# Nanobody variants against a Paenibacillaceae LpdD-like protein

The nanobody covered a surface made of two strands, the loop between them, and a neighbouring helix with the loop that follows it. That surface belonged to an LpdD-like chaperone-like domain-containing protein from Paenibacillaceae, possibly represented here by a single domain.

Target sequence: MGTFDDLELKAIRLGLDHLIVITGGAAHVGAASTSFPAANGAIETYTAAVPGHKEHLLTDGLADQISRQLGVTAVVVMGIHYDGLKPEEIEEISRRTERMVDSYIAEIKSANG

Starting nanobody: EVQLVESGGGLVKPGGSLRLSCAASGFTSNLVGMAWFRQAPGKEREFVSAIYVAGPTYYADSVKGRFTISRDNAKNSLYLQMNSLRAEDTAVYYCAARSAKTPRSDYDYWGQGTLVTVSS

Every structure and every effect on binding was a computational prediction, not a measurement. Residues are numbered sequentially along each chain, not by an antibody scheme. The designs formed a ranked series, each compared with its parent, the best design up to that point.

## CDR3 beside the target helix

Design 1 modeled R to L at position 98, which appeared to enhance binding. In the starting nanobody, this CDR3 arginine had hydrogen-bonded to the backbone of target G41 and lain against target I43 and R68, bringing two positive charges close together. Leucine kept only the contact with R68, so relief of charge repulsion probably outweighed the lost bond. Among other shifts, binder V32 reached target R68, binder Y52 reached target P37, and the backbone of binder A100 bonded to target Q65. L98 was carried forward.

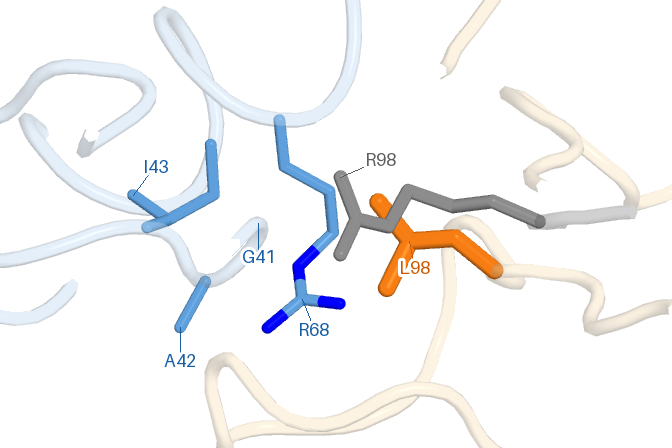
R to L at position 98 beside target G41, A42, I43 and R68, with the old side chain gray, the new one orange and target residues blue. The close-ups each come from a single predicted structure, whose polar contacts are dashed; some don't hold up in repeat predictions, and the text doesn't count them.

When A to Q at position 100 was introduced in design 2, the predicted complex was about as tight as the parent's. The alanine's backbone hydrogen bond to target Q65 gave way to a glutamine that touched and hydrogen-bonded to target Q69, a turn further along the helix. Binder S105 also lost a bond to the backbone of target I43. Gains and losses seemed to cancel, and A100 stayed.

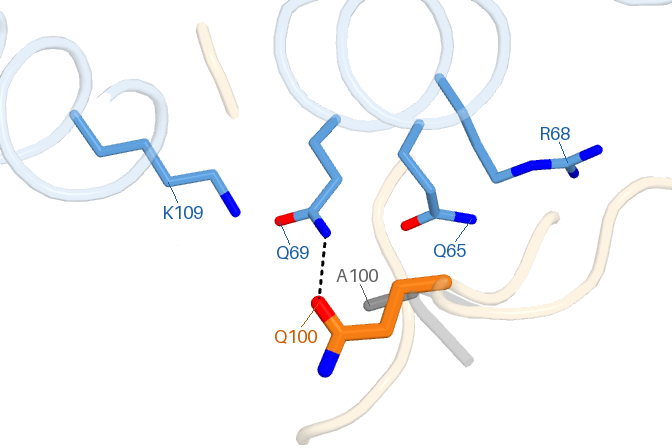
A to Q at position 100, with target Q65, R68, Q69 and K109.

## CDR2 and CDR3 across the target loops

In design 3, predicted binding after Y to L at position 52 was much weaker. This CDR2 tyrosine had spanned target P37 and I43 on the strands and G71 just beyond the helix. With leucine, the nanobody could not be placed reliably on the target. A broad, flat ring may have been needed to bridge these separate elements, and Y52 was kept.

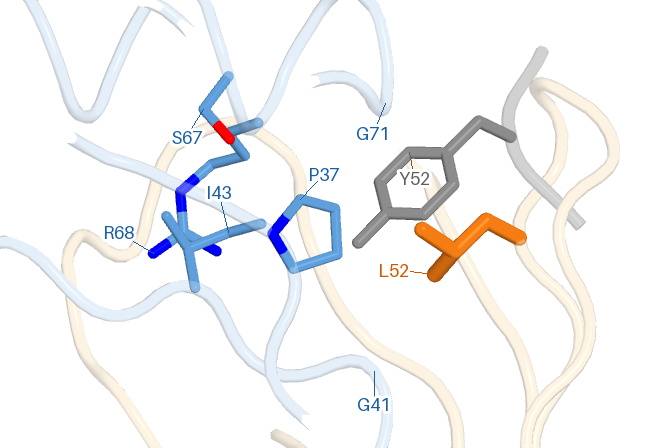
Y to L at position 52, with target P37, G41, I43, S67, R68 and G71.

Design 4 was built from the parent with Y to V at position 58, and was predicted to be a far weaker binder. The CDR2 tyrosine had rested against target P37 and G71 and hydrogen-bonded to the G71 backbone. The variant gave no trustworthy binding geometry. Valine is short and has no polar tip, so it probably could not stand in for either role. The mutation was dropped.

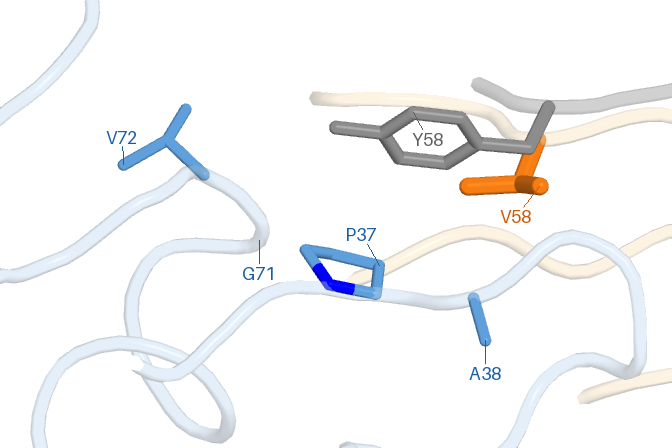
Y to V at position 58, with target P37, A38, G71 and V72.

Design 5 modeled Y to V at position 52 together with D to Y at position 106, and the pair appeared to impair binding severely. In the parent, binder Y52 had covered target P37, I43 and G71, while binder D106 in CDR3 had only grazed target R68. No dependable complex emerged. Loss of the ring at 52 was a plausible cause given design 3, but the two effects could not be separated. Neither mutation was kept.

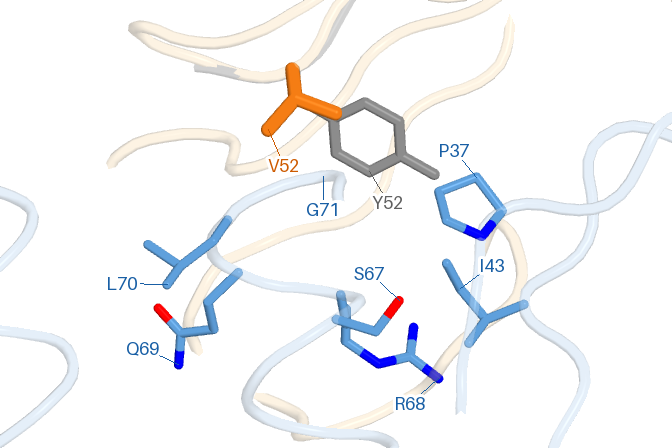
Y to V at position 52, laid onto the parent's pose near target P37, I43, R68 and G71.

When Y to G at position 58 was introduced in design 6, the computed complex was weaker. Glycine made no lasting contact, giving up target P37 and the hydrogen bond to target G71. The interface adjusted: binder F47 met target A39, and binder Y52 and T102 formed hydrogen bonds, while binder V32 left target Q69 and binder S105 lost its bond to target I43. These changes apparently did not make up for the tyrosine, which stayed. The contacts did not explain why glycine cost less than valine.

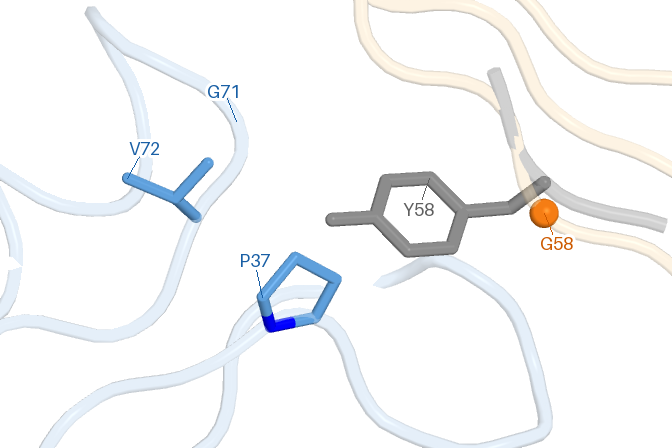
Y to G at position 58, with target P37, G71 and V72.

In design 7, binding after Y to S at position 107 was expected to be much weaker. This CDR3 tyrosine had lain against target G41, at the start of a strand, and hydrogen-bonded to its backbone. The serine variant had no well-defined placement. Serine retains a hydroxyl, but probably held it too near the main chain to reach the target. Y107 was retained.

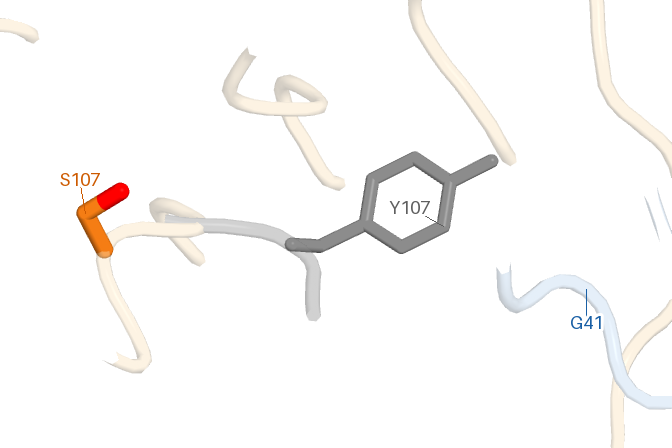
Y to S at position 107, laid onto the parent's pose beside target G41.

## CDR1 and the CDR2 side of the interface

Design 8, the L to I variant at position 31, was predicted to be a stronger binder than its parent. Neither side chain made a persistent contact with the target from this CDR1 position, and the only change elsewhere was that binder Y58 no longer lay against target G71, though it kept its hydrogen bond. The contacts did not explain the gain. An effect of the beta-branched isoleucine on loop shape was one possibility. I31 was carried forward with L98.

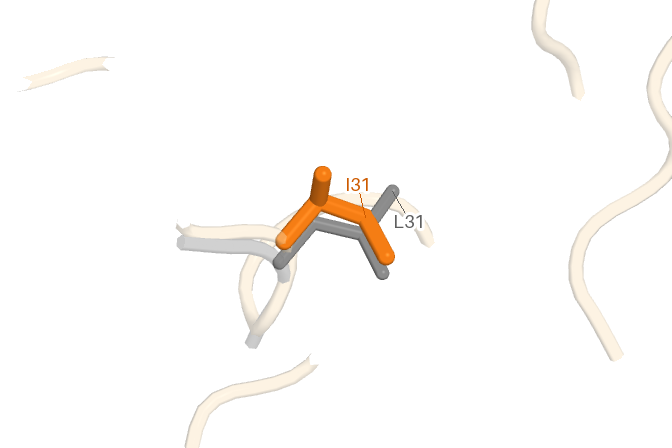
L to I at position 31, with no target residue close enough to be drawn.

Design 9 modeled Y to R at position 58, which appeared to leave binding about unchanged. Like tyrosine, arginine lay against target P37, but it hydrogen-bonded to the backbone of target A38 instead of G71. Elsewhere, binder F47, Y52 and S99 gained contacts, while binder V32 left target Q69 and binder L98 left target R68. Set beside valine and glycine, this suggested that position 58 needed length and a polar tip more than an aromatic ring. With no clear gain, Y58 stayed.

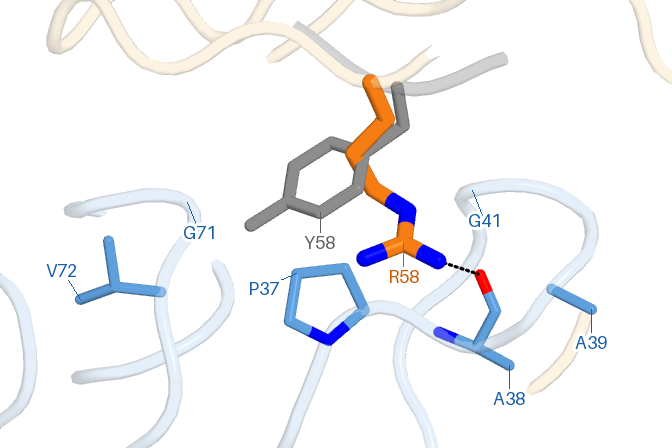
Y to R at position 58, with target P37, A38, A39, G41, G71 and V72.

## The target strand edge and the loop after the helix

When S to G at position 105 and Y to L at position 107 were introduced together in design 10, the predicted complex was far weaker. Binder S105 had only brushed target A42, I43 and R68, whereas binder Y107 had hydrogen-bonded to the backbone of target G41. The variant's position on the target was uncertain. A leucine side chain cannot make that bond, which made it the likelier culprit, though this design did not isolate it. Both mutations were dropped.

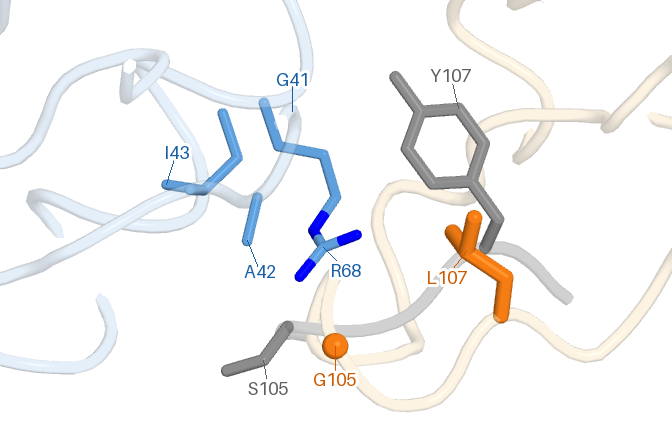
S to G at position 105 and Y to L at position 107, laid onto the parent's pose near target G41, A42, I43 and R68.

In design 11, computed binding after Y to R at position 107 was much weaker. The parent's tyrosine had bonded to the backbone of target G41, and with arginine no reliable arrangement was found. Length and hydrogen-bonding ability had seemed sufficient at binder position 58, but this site apparently also required the shape of a rigid ring, or tolerated a charge poorly. The parent was unchanged.

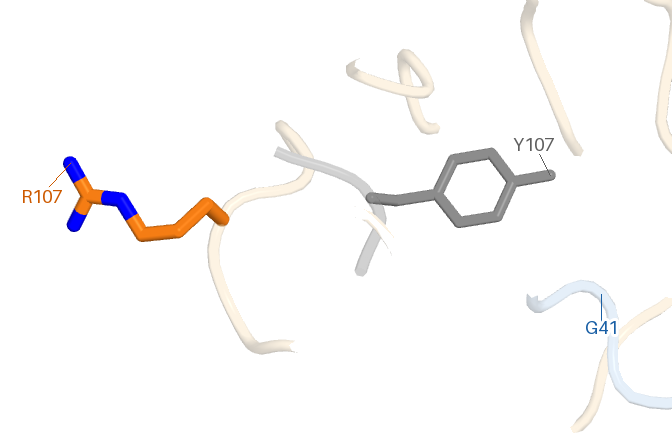
Y to R at position 107, laid onto the parent's pose beside target G41.

Design 12 was built with P to T at position 56, and was predicted to be the weaker binder by a wide margin. The CDR2 proline had sat against target G71 and V72, in the loop after the helix. The threonine variant could not be positioned with confidence. Proline offers a compact nonpolar surface and restricts the backbone, so the mutation may have disturbed both the contact and the shape of CDR2. P56 was kept.

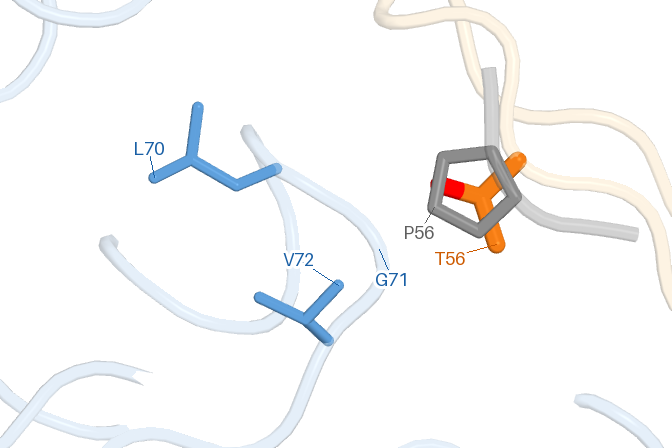
P to T at position 56, with target L70, G71 and V72.

## Between the target strand and helix

Design 13 modeled A to Q at position 100 with Y to S at position 107, and together they appeared to impair binding greatly. In the parent, the backbone of binder A100 had bonded to target Q65, and binder Y107 to the backbone of target G41. The variant yielded no credible complex. On an earlier parent, the glutamine alone had been about neutral and the serine alone very damaging, so loss of the tyrosine probably dominated. Neither was adopted.

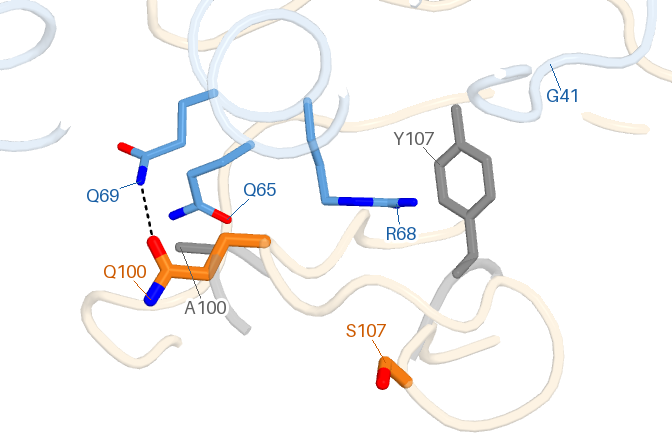
A to Q at position 100 and Y to S at position 107, with target G41, Q65, R68 and Q69.

When T to A at position 102 and S to G at position 105 were introduced in design 14, the predicted complex was much tighter. Binder T102 had made no consistent contact, and binder S105 had only skimmed target A42, I43 and R68. Now the backbone of A102 hydrogen-bonded to target R68, while the backbone of G105 bonded to target N40 and to the main chain of target I43.

Binder F37 in the framework also reached target N40, and binder Y52 gained contact with target I43 and a bond to the target G41 backbone. Binder V32, L98 and A100 gave up contacts with the helix. Smaller side chains and glycine's flexibility may have let CDR3 settle closer to the strand, but neither mutation could be credited alone. Both were carried forward.

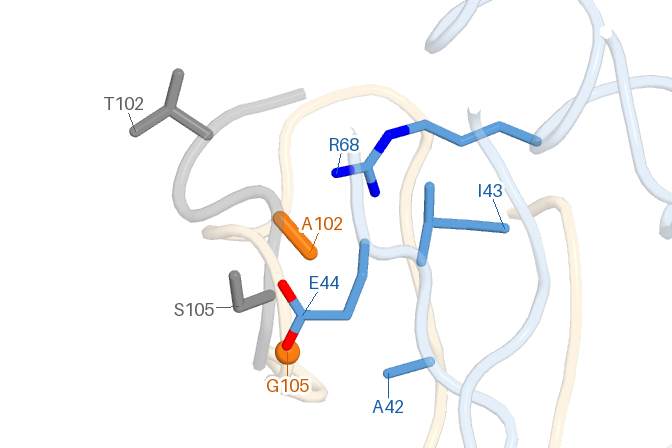
T to A at position 102 and S to G at position 105, with the parent laid onto the new pose near target A42, I43, E44 and R68.

In design 15, predicted binding after Y to A at position 107 was far weaker. In the new parent, this tyrosine had covered target G41 and A42 and hydrogen-bonded to the backbones of target N40 and G41. Alanine held no stable contact. Binder F37 also lost target N40, and binder Y52 lost target P37 and its bond to target G41. Contacts regained with target Q65, Q69 and G71 did not compensate, suggesting that the tyrosine helped seat its neighbours as well. Y107 stayed.

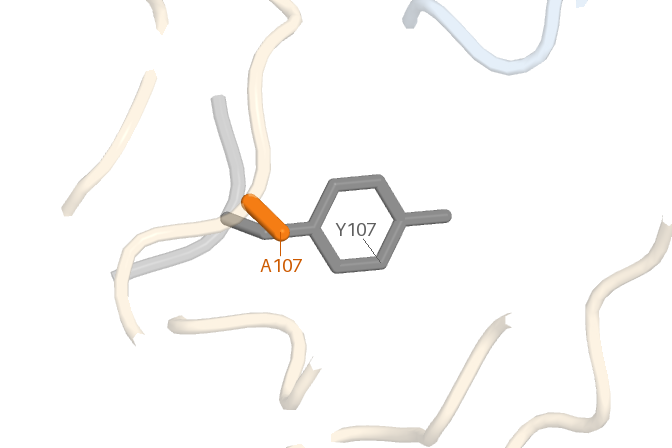
Y to A at position 107, with the parent laid onto the new pose and no target residue close enough to be drawn.

Design 16, built from the parent with Y to I at position 52, was computed to be a much weaker binder. The tyrosine had touched target P37, I43, R68 and G71 and hydrogen-bonded to the backbone of target G41. With isoleucine, no convincing binding mode remained. As with leucine, a smaller aliphatic side chain seemed unable to span the site, and the mutation was dropped.

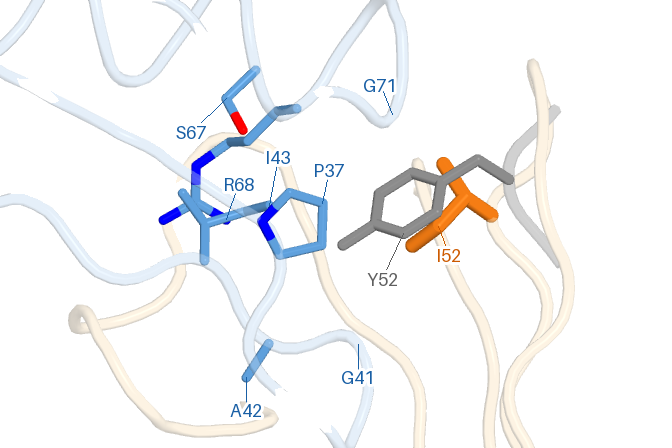
Y to I at position 52, with target P37, G41, A42, I43, S67, R68 and G71.

## The whole interface

Design 14 was the best overall, combining L to I at position 31, R to L at position 98, T to A at position 102 and S to G at position 105. Its interface was modeled with confidence, and its predicted binding was far better than that of the start.

Final nanobody: EVQLVESGGGLVKPGGSLRLSCAASGFTSNIVGMAWFRQAPGKEREFVSAIYVAGPTYYADSVKGRFTISRDNAKNSLYLQMNSLRAEDTAVYYCAALSAKAPRGDYDYWGQGTLVTVSS

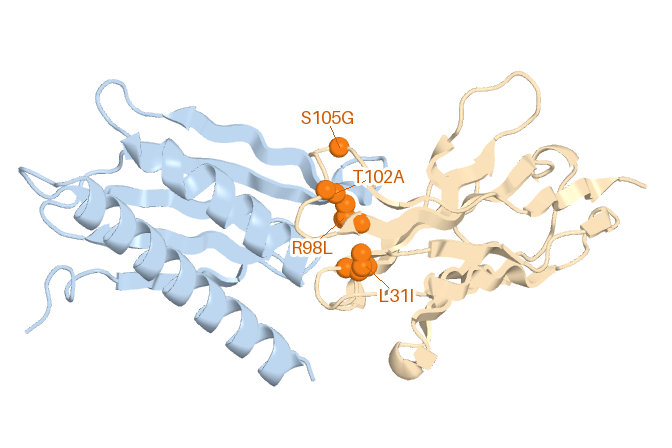
The final complex, with the target pale blue, the binder pale orange and the side chains that differ from the start as orange spheres.

The predictions favored a binder anchored by tyrosines at positions 52 and 107, whose rings covered the strand region around target G41 and which hydrogen-bonded to its backbone. They also favored proline at binder position 56 against target G71 and V72, and a long side chain with a polar tip at binder position 58, either tyrosine or arginine, over target P37. Isoleucine was preferred to leucine at binder position 31, for no reason visible in the contacts.

In CDR3, the predictions favored uncharged leucine at position 98 and the small pair of A102 and G105, which bonded to the target through their backbones. Position 100 accepted alanine or glutamine. Binder R104 formed salt bridges with target D60 and D64 in the final model, though it was never varied. The changes to avoid, on these predictions, were placing arginine at binder position 98 beside target R68, shortening the side chain at binder position 58, and giving up binder Y52, P56 or Y107.